Tuning a nanobody against a cupin domain protein

The target is an (S)-ureidoglycine aminohydrolase cupin domain-containing protein from Gammaproteobacteria: MAQNIDSILNFAKLDTAIERYKLDTEKVLMGDPEQELQNHYSSDCEQFHAGVWQGDIGTWKVSYSEHEYCEILAGASKVTDKNGHSITVKTGDRFVIPAGFEGTWEVLDNCRKVYVIFESNAQ

The starting binder is a nanobody: QVQLVESGGGLVQPGGRLRLSCAASGFRKFDFRMQWYRQSPGTERELVAAISKSSKTIDYGDSVKGRFTISRDNAKTTVYLEMNSLKPEDTATYYCSAYRRKRIYWGRGTQVTVSS

Backbone model:
Amino acid sequence: MAQNIDSILNFAKLDTAIERYKLDTEKVLMGDPEQELQNHYSSDCEQFHAGVWQGDIGTWKVSYSEHEYCEILAGASKVTDKNGHSITVKTGDRFVIPAGFEGTWEVLDNCRKVYVIFESNAQ
Amino acid sequence: QVQLVESGGGLVQPGGRLRLSCAASGFRKFDFRMQWYRQSPGTERELVAAISKSSKTIDYGDSVKGRFTISRDNAKTTVYLEMNSLKPEDTATYYCSAYRRKRIYWGRGTQVTVSS
């Protein structure tokens, strides 16, 4: 099926349901953070996804098997690696967390971000 | 393609028991939290039970504690919900759910009806 202008997804015009979830208790280090997701697009092969995420104040462990592009729309977070080194990300920041990253994510102020993720199906 | 397929629902009398199964397929590894939710017409979905990948962390909704047991068989990529002492208020569509990599996956649901 050919793609055309009607195939283009503008997040502002979509009626994507908000999905709410909480992390495994084992991963939570601080707080009781709730996550919200609006996953606006997934490719048919399930390797590419794009949407909006929002997280409540808290700290949790992360382990990325996917590459994730992030753009912070509101709030702030702190990302720490396994060696204890950190960056703080805030409104306007754009960054990629590469596959293989392990560490912690801390929401300092209710954080909202656009994400694009890629995870290869290759074994 | 990720799929969650529920089975085991049906009609049962009050005080009865049922076992629900959720077969997961299409995942590279079955290493994430699995959940059961339920929904009656006119209500919001409510969490029934959740189980971590290792089965070390298990959460239950208040209305089902002591009556329902969640478990998983990672070799068969299947999650179970043992439902005992069923009450009419347990009547709902039961959904299997998983969160992985910014995606929330839902099964199509299986109907449980508790009626005399």

The site includes a run of target residues from Asp24 to Lys27, strands bearing Tyr21, Leu37, Trp53 and Tyr115, and the acidic Glu46, Glu66, Glu68 and Glu119. The binder's CDR2 loop meets target Glu26, while CDR3 reaches the strands. Numbering is sequential along each chain, with no antibody scheme. Every structure and binding outcome here is computed, and none has been measured.

Substitutions are always in the binder, and the partners they touch are the target's. Each trial modifies the working design, the best so far.

Trial 1. Problem: Binder Arg33 hydrogen-bonds to the target backbone at Lys22 and Leu23, Arg103 forms a salt bridge with Glu46, and Ile104 rests on Glu19 and Tyr21. Does the R33L, R103L, I104V variant enhance predicted binding? Solution: No, it reduces it, and the starting design stays. The variant cannot be placed reliably, so its contacts are unknown. Losing the bridge to Glu46 is one possible cause.

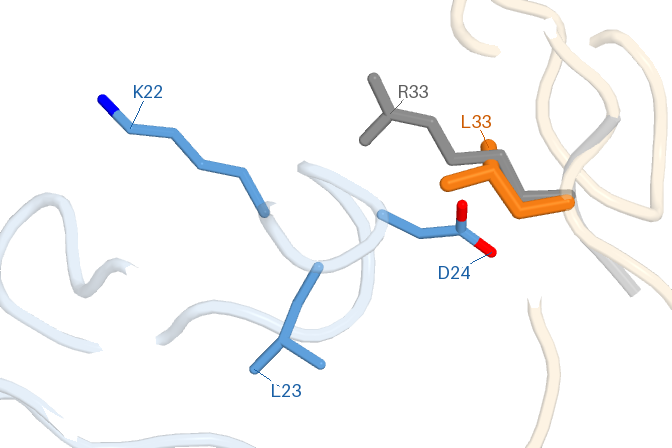
R33L, overlaid on the earlier pose near target Lys22, Leu23 and Asp24, with the old side chain gray, the new one orange and target residues blue. Here and below, any dashes link polar atoms that lie close in one sampled model; the text goes by what most predictions agree on, which may be fewer bonds.

Trial 2. Problem: Binder Arg28 grazes target Ser120 and Ala122, Thr57 hydrogen-bonds to Glu26, and Arg103 bonds to Ser42 and His49 as well as Glu46. Do R28F, T57S and R103S help or hurt predicted binding? Solution: They hurt and are dropped. Again no trustworthy pose emerges. Both setbacks remove Arg103, which suggests, without proving, that it matters.

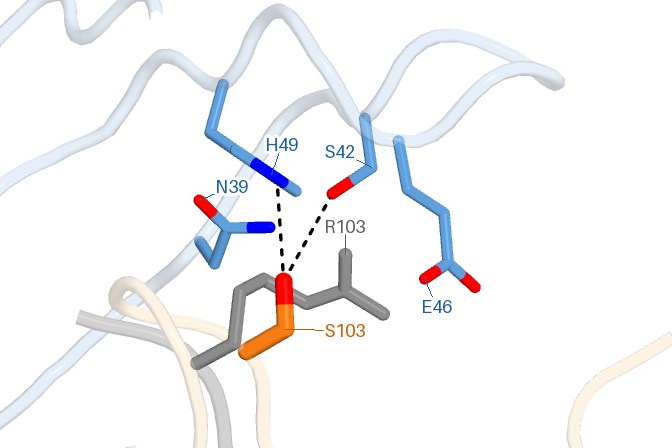
R103S beside target Asn39, Ser42, Glu46 and His49.

Trial 3. Problem: Binder Lys53 has no steady partner, Thr57 lies against target Thr25 and Glu26, and Lys102 pairs with Glu68 among Leu37, Trp53 and Tyr115, close to the like-charged Lys113. Evaluate the effect of K53S, T57Y and K102Y on predicted affinity. Solution: It increases greatly, making this the working design. Ser53 hydrogen-bonds to Asp24 and Glu26, and Tyr57 covers Thr25 and Glu26. Tyr102 keeps the hydrophobic neighbors, reaches Ile117, and hydrogen-bonds to Glu68 and Lys113. A neutral ring with a hydroxyl plausibly suits this greasy pocket with opposite charges, though all three substitutions share the credit.

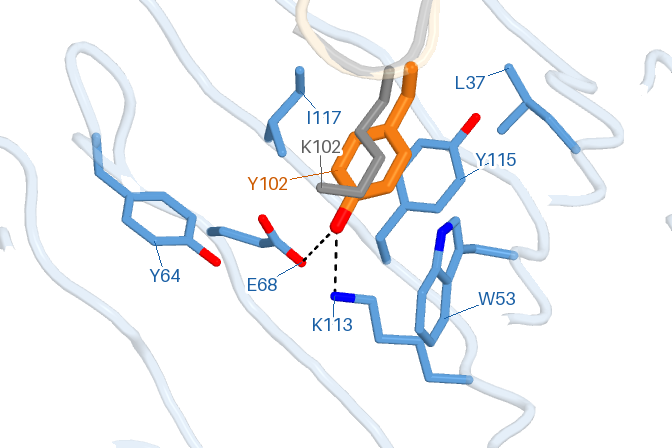
K102Y among target Leu37, Trp53, Glu68, Lys113, Tyr115 and Ile117.

Trial 4. Problem: Binder Arg28 now bonds to the backbone of target Ala122, and Tyr99 touches and hydrogen-bonds to Tyr21. Is the R28K, Y99V variant a predicted improvement or regression? Solution: Neither; it performs on par and is not adopted. Lys28 bonds to the Ser120 backbone instead, and Val99 still touches Tyr21, so the tyrosine's hydrogen bond looks dispensable.

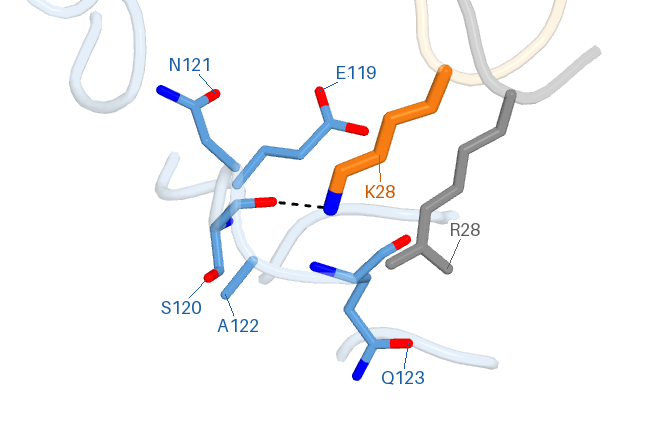
R28K near target Ser120 and Ala122.

Trial 5. Problem: Binder Ser54 hydrogen-bonds to target Glu26, while Arg101 bonds to Ser65 and pairs with Glu66. Do S54R and R101L improve complementarity in the model? Solution: Yes, predicted binding improves, and both carry forward. Arg54 forms a salt bridge with Glu26, and Leu101 nestles against Glu66, Ile117 and Glu119. Glutamates have nonpolar stems, which may explain why leucine suits such acidic surroundings.

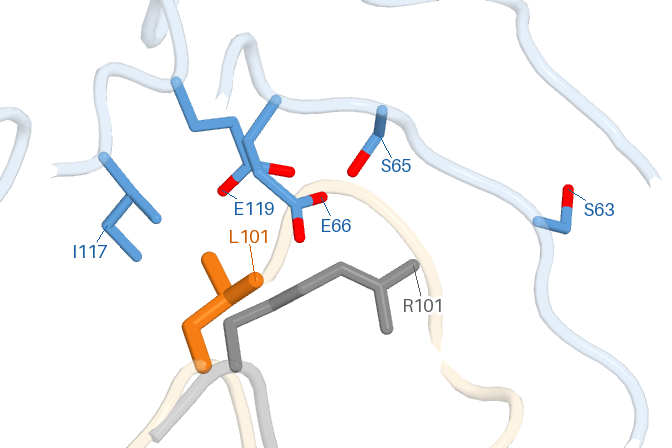
R101L beside target Ser65, Glu66, Ile117 and Glu119.

Trial 6. Problem: Binder Arg28 touches target Glu119 and bonds to the Ser120 backbone, Arg33 leans on Asp24, and Lys56 contacts Glu26. True or false: with R28K, R33A and K56R, the binder is predicted to bind less well. Solution: False; it binds better in the model and becomes the working design. Lys28 adds a bond to the Ala122 backbone, Ala33 still touches Asp24, and Arg56 gains a salt bridge to Glu26. That bridge may contribute, since R28K brought no gain in trial 4.

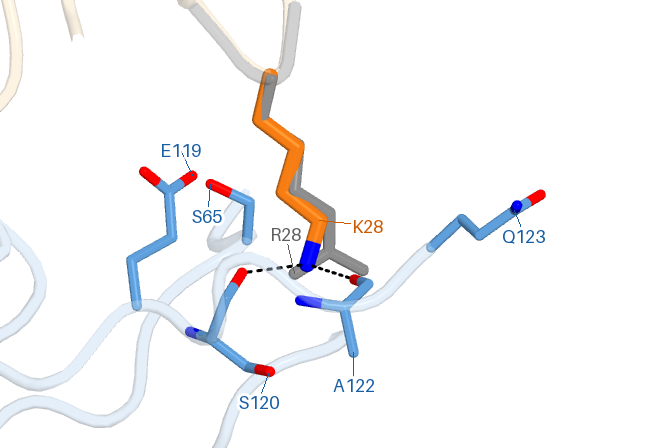
R28K with target Glu119, Ser120 and Ala122.

Trial 7. Problem: Binder Ser52 hydrogen-bonds to target Glu26, Arg54 lies along it, and Tyr57 covers it and Thr25. Does the S52K, R54H, Y57Q variant enhance predicted binding? Solution: No, it reduces it sharply and is discarded. Lys52 touches Asp24 instead, His54 only brushes Glu26, and Gln57 hardly reaches Thr25. The close fit around Glu26 seems to come apart.

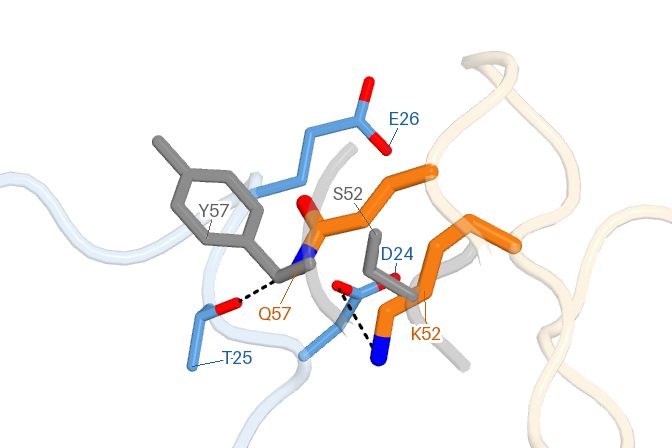
S52K and Y57Q near target Asp24, Thr25 and Glu26.

Trial 8. Problem: Binder Ser52 and Tyr57 flank target Glu26, and Leu101 touches Glu66, Ile117 and Glu119. Do S52T, Y57Q and L101V help or hurt predicted binding? Solution: They hurt badly, and the working design stands. Thr52 keeps the Glu26 bond, but Gln57 trades the ring's packing for a hydrogen bond to Thr25, and the shorter Val101 loses Glu119. Reduced surface contact is a likely cost.

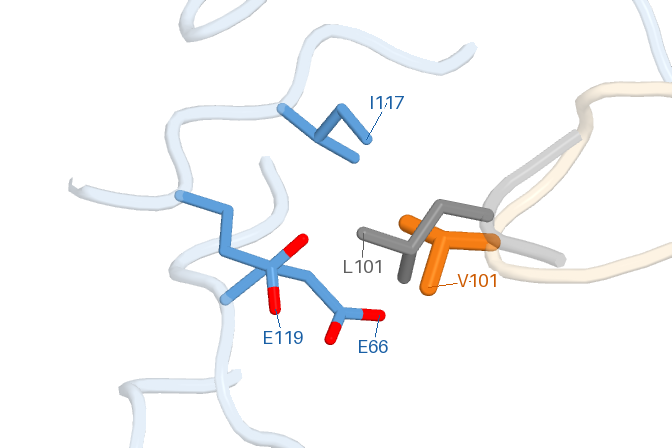
L101V against target Glu66, Ile117 and Glu119.

Trial 9. Problem: Binder Arg54 and Arg56 both contact target Glu26, and Arg103 bridges to Glu46. Evaluate the effect of R54S, R56A and R103I on predicted affinity. Solution: It decreases, so none is kept. Ser54 hydrogen-bonds to Glu26, Ala56 scarcely touches it, and Ile103 sits against Asn39 and His49. The lost salt bridges to Glu26 and Glu46 probably outweigh these replacements.

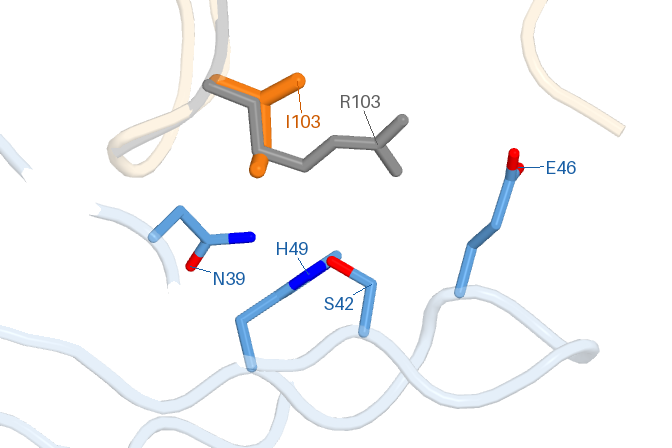
R103I beside target Asn39, Ser42, Glu46 and His49.

Trial 10. Problem: Binder Lys28 touches target Glu119 and bonds to the backbone of Ser120 and Ala122, while Arg54 rests on Glu26. Is the K28Y, R54H variant a predicted improvement or regression? Solution: A regression, so it is set aside. His54 keeps contact with Glu26 and hydrogen-bonds to it, but Tyr28 moves to Ser65, and binder Lys29 loses its hold on Ser63 and Ser65. The disturbance in CDR1 may be the larger cost.

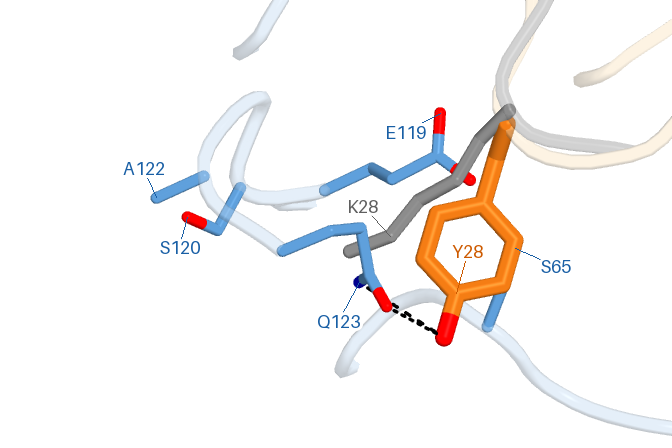
K28Y near target Ser65, Glu119, Ser120 and Ala122.

Trial 11. Problem: Binder Arg56 pairs with target Glu26, Tyr57 spans Thr25 and Glu26, and Ile104 touches Glu19. Do R56A, Y57D and I104V improve complementarity in the model? Solution: No, predicted binding worsens, and they are dropped. Val104 retains Glu19, but Ala56 cannot form the salt bridge, and Asp57 contacts only Thr25. Shifting the loop toward negative charge probably suits Glu26 poorly.

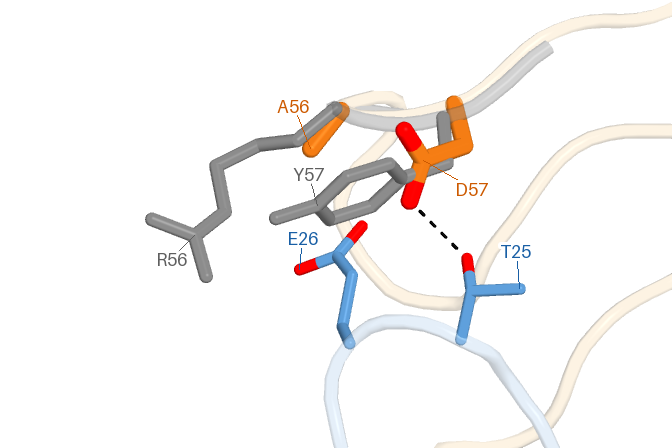
Y57D and R56A beside target Thr25 and Glu26.

Trial 12. Problem: Binder Lys28 contacts target Glu119, Ser120 and Ala122, Ser52 bonds to Glu26, and Tyr99 touches Tyr21 and Leu37. True or false: with K28H, S52H and Y99I, the binder is predicted to bind less well. Solution: True, by a wide margin, so the working design stays. His28 keeps the Ser120 bond but leaves Glu119 and Ala122, and Ile99 touches only Tyr21. His52 still bonds to Glu26, though its ring may fit less well than serine. The contacts do not single out a cause.

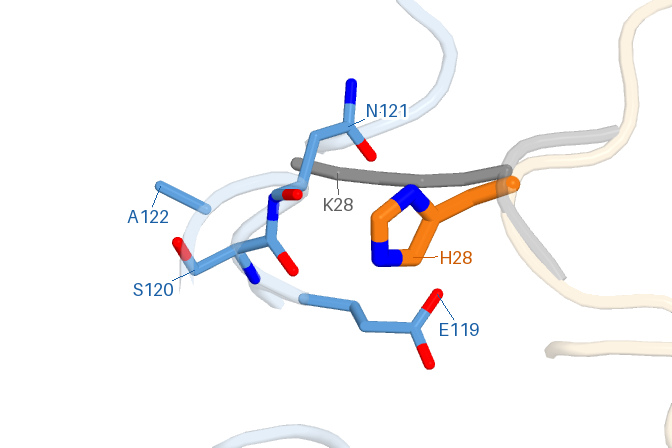
K28H near target Glu119, Ser120, Asn121 and Ala122, with the old binder overlaid on the new pose.

Trial 13. Problem: Binder Lys29 contacts target Ser63 and Ser65, Arg54 lies along Glu26, and Tyr99 hydrogen-bonds to Tyr21 and touches Leu37. Does the K29D, R54I, Y99V variant enhance predicted binding? Solution: Yes, and it becomes the working design. Ile54 rests against Glu26, Val99 against Tyr21, and binder Tyr102 regains Leu37. Yet hydrogen bonds are lost, and Asp29 sits near the like-charged Glu119, so the contacts do not readily explain the gain.

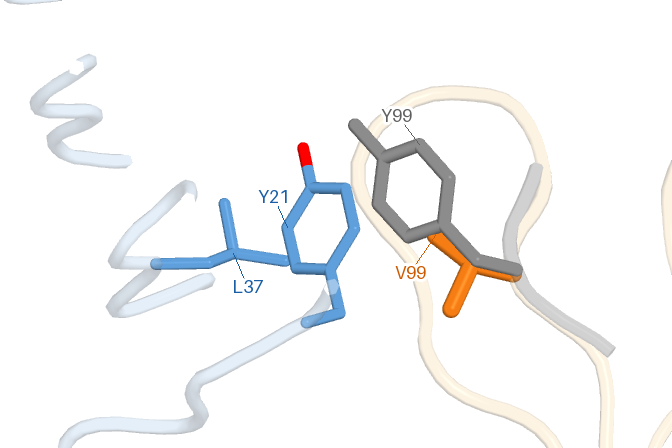
Y99V beside target Tyr21 and Leu37.

Trial 14. Problem: Binder Phe32 skims target Asp24, Ile54 touches Glu26, and Leu101 lies against Glu66 and Glu119. Do F32V, I54T and L101N help or hurt predicted binding? Solution: They hurt severely and are discarded. Val32 stays marginal, Thr54 hydrogen-bonds to Glu26, and Asn101 bonds to Glu119 and touches Ile117 but leaves Glu66. The new polar bonds may not repay the loss of nonpolar bulk, and Phe32 could also be supporting its own loop.

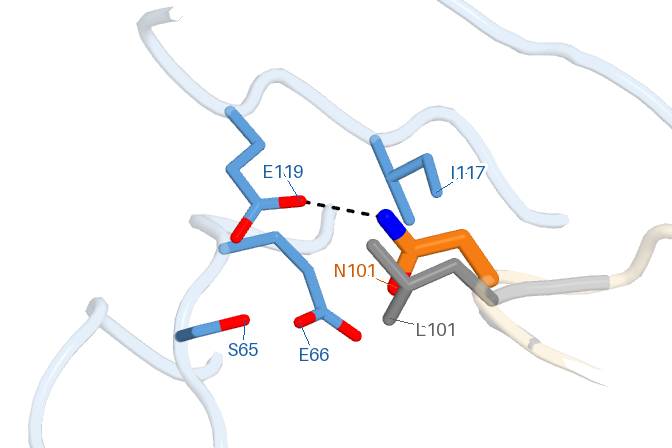
L101N among target Ser65, Glu66, Ile117 and Glu119.

Trial 15. Problem: Binder Ser52 hydrogen-bonds to target Glu26, Tyr57 covers Thr25 and Glu26, and Ile104 meets Glu19. Evaluate the effect of S52A, Y57L and I104V on predicted affinity. Solution: It falls steeply, and none carries forward. Leu57 and Val104 keep the same partners, but Ala52 has no hydroxyl for Glu26, and binder Arg56 loses its packing and backbone bond there. Ser52 may help organize this cluster.

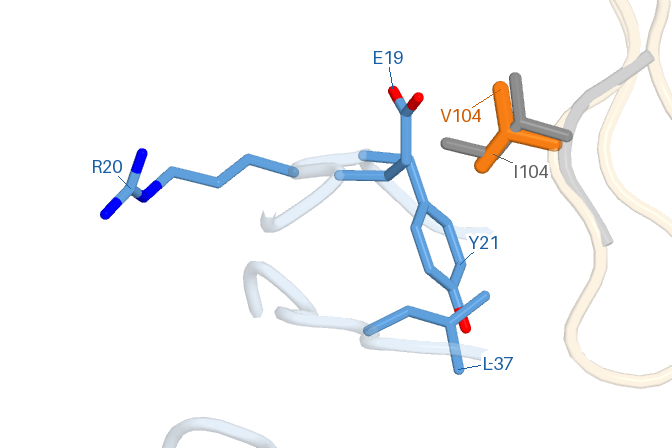
I104V near target Glu19 and Tyr21.

Trial 16. Problem: Binder Lys28 touches target Glu119 and bonds to the Ser120 backbone, Ile54 rests on Glu26, and Leu101 meets Glu66 and Glu119. Is the K28T, I54E, L101Q variant a predicted improvement or regression? Solution: A regression, so it is not kept. Thr28 hydrogen-bonds to Glu119, Gln101 bonds to Ser65, Glu66 and Glu119, and Glu54 lies against Glu26. Adjacent acids may repel, and polar groups must shed water to bond, which could cancel their benefit.

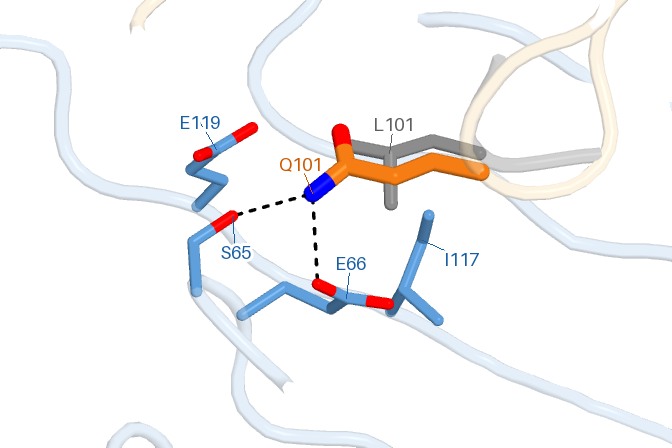
L101Q with target Ser65, Glu66, Ile117 and Glu119.

The best design comes from trial 13 and is predicted, with a confidently modelled interface, to bind far better than the start: QVQLVESGGGLVQPGGRLRLSCAASGFKDFDFAMQWYRQSPGTERELVAAISSISRYIDYGDSVKGRFTISRDNAKTTVYLEMNSLKPEDTATYYCSAVRLYRIYWGRGTQVTVSS

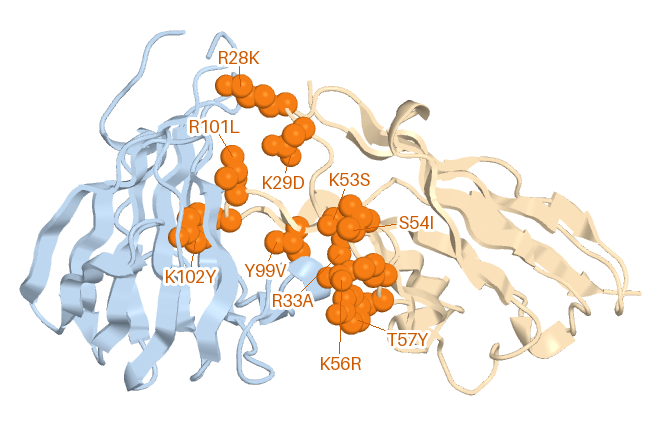
The whole final complex, with the target pale blue, the binder pale orange and side chains that differ from the start as orange spheres.

Because substitutions came in groups, each preference is an inference. Around target Asp24, Thr25 and Glu26, the predictions favor small hydroxyl-bearing serines at binder positions 52 and 53, isoleucine or arginine at 54, arginine at 56 and a broad tyrosine ring at 57. In CDR3 they favor Leu101 against the target's Glu66 and Glu119, Tyr102 in the pocket by Trp53, Glu68 and Lys113, and Arg103 reaching Glu46. The unchanged binder Arg100 also pairs with Glu119. Lysine suits position 28, while alanine suffices at 33 and valine at 99.

The predictions argue against replacing binder Ser52, Tyr57 or Arg103, shortening Arg56, putting acids beside target Glu26, or making position 101 smaller or polar. Acidic as this site is, they favor a few well-placed positive charges combined with close packing, and extra hydrogen bonds alone are no guarantee of a gain.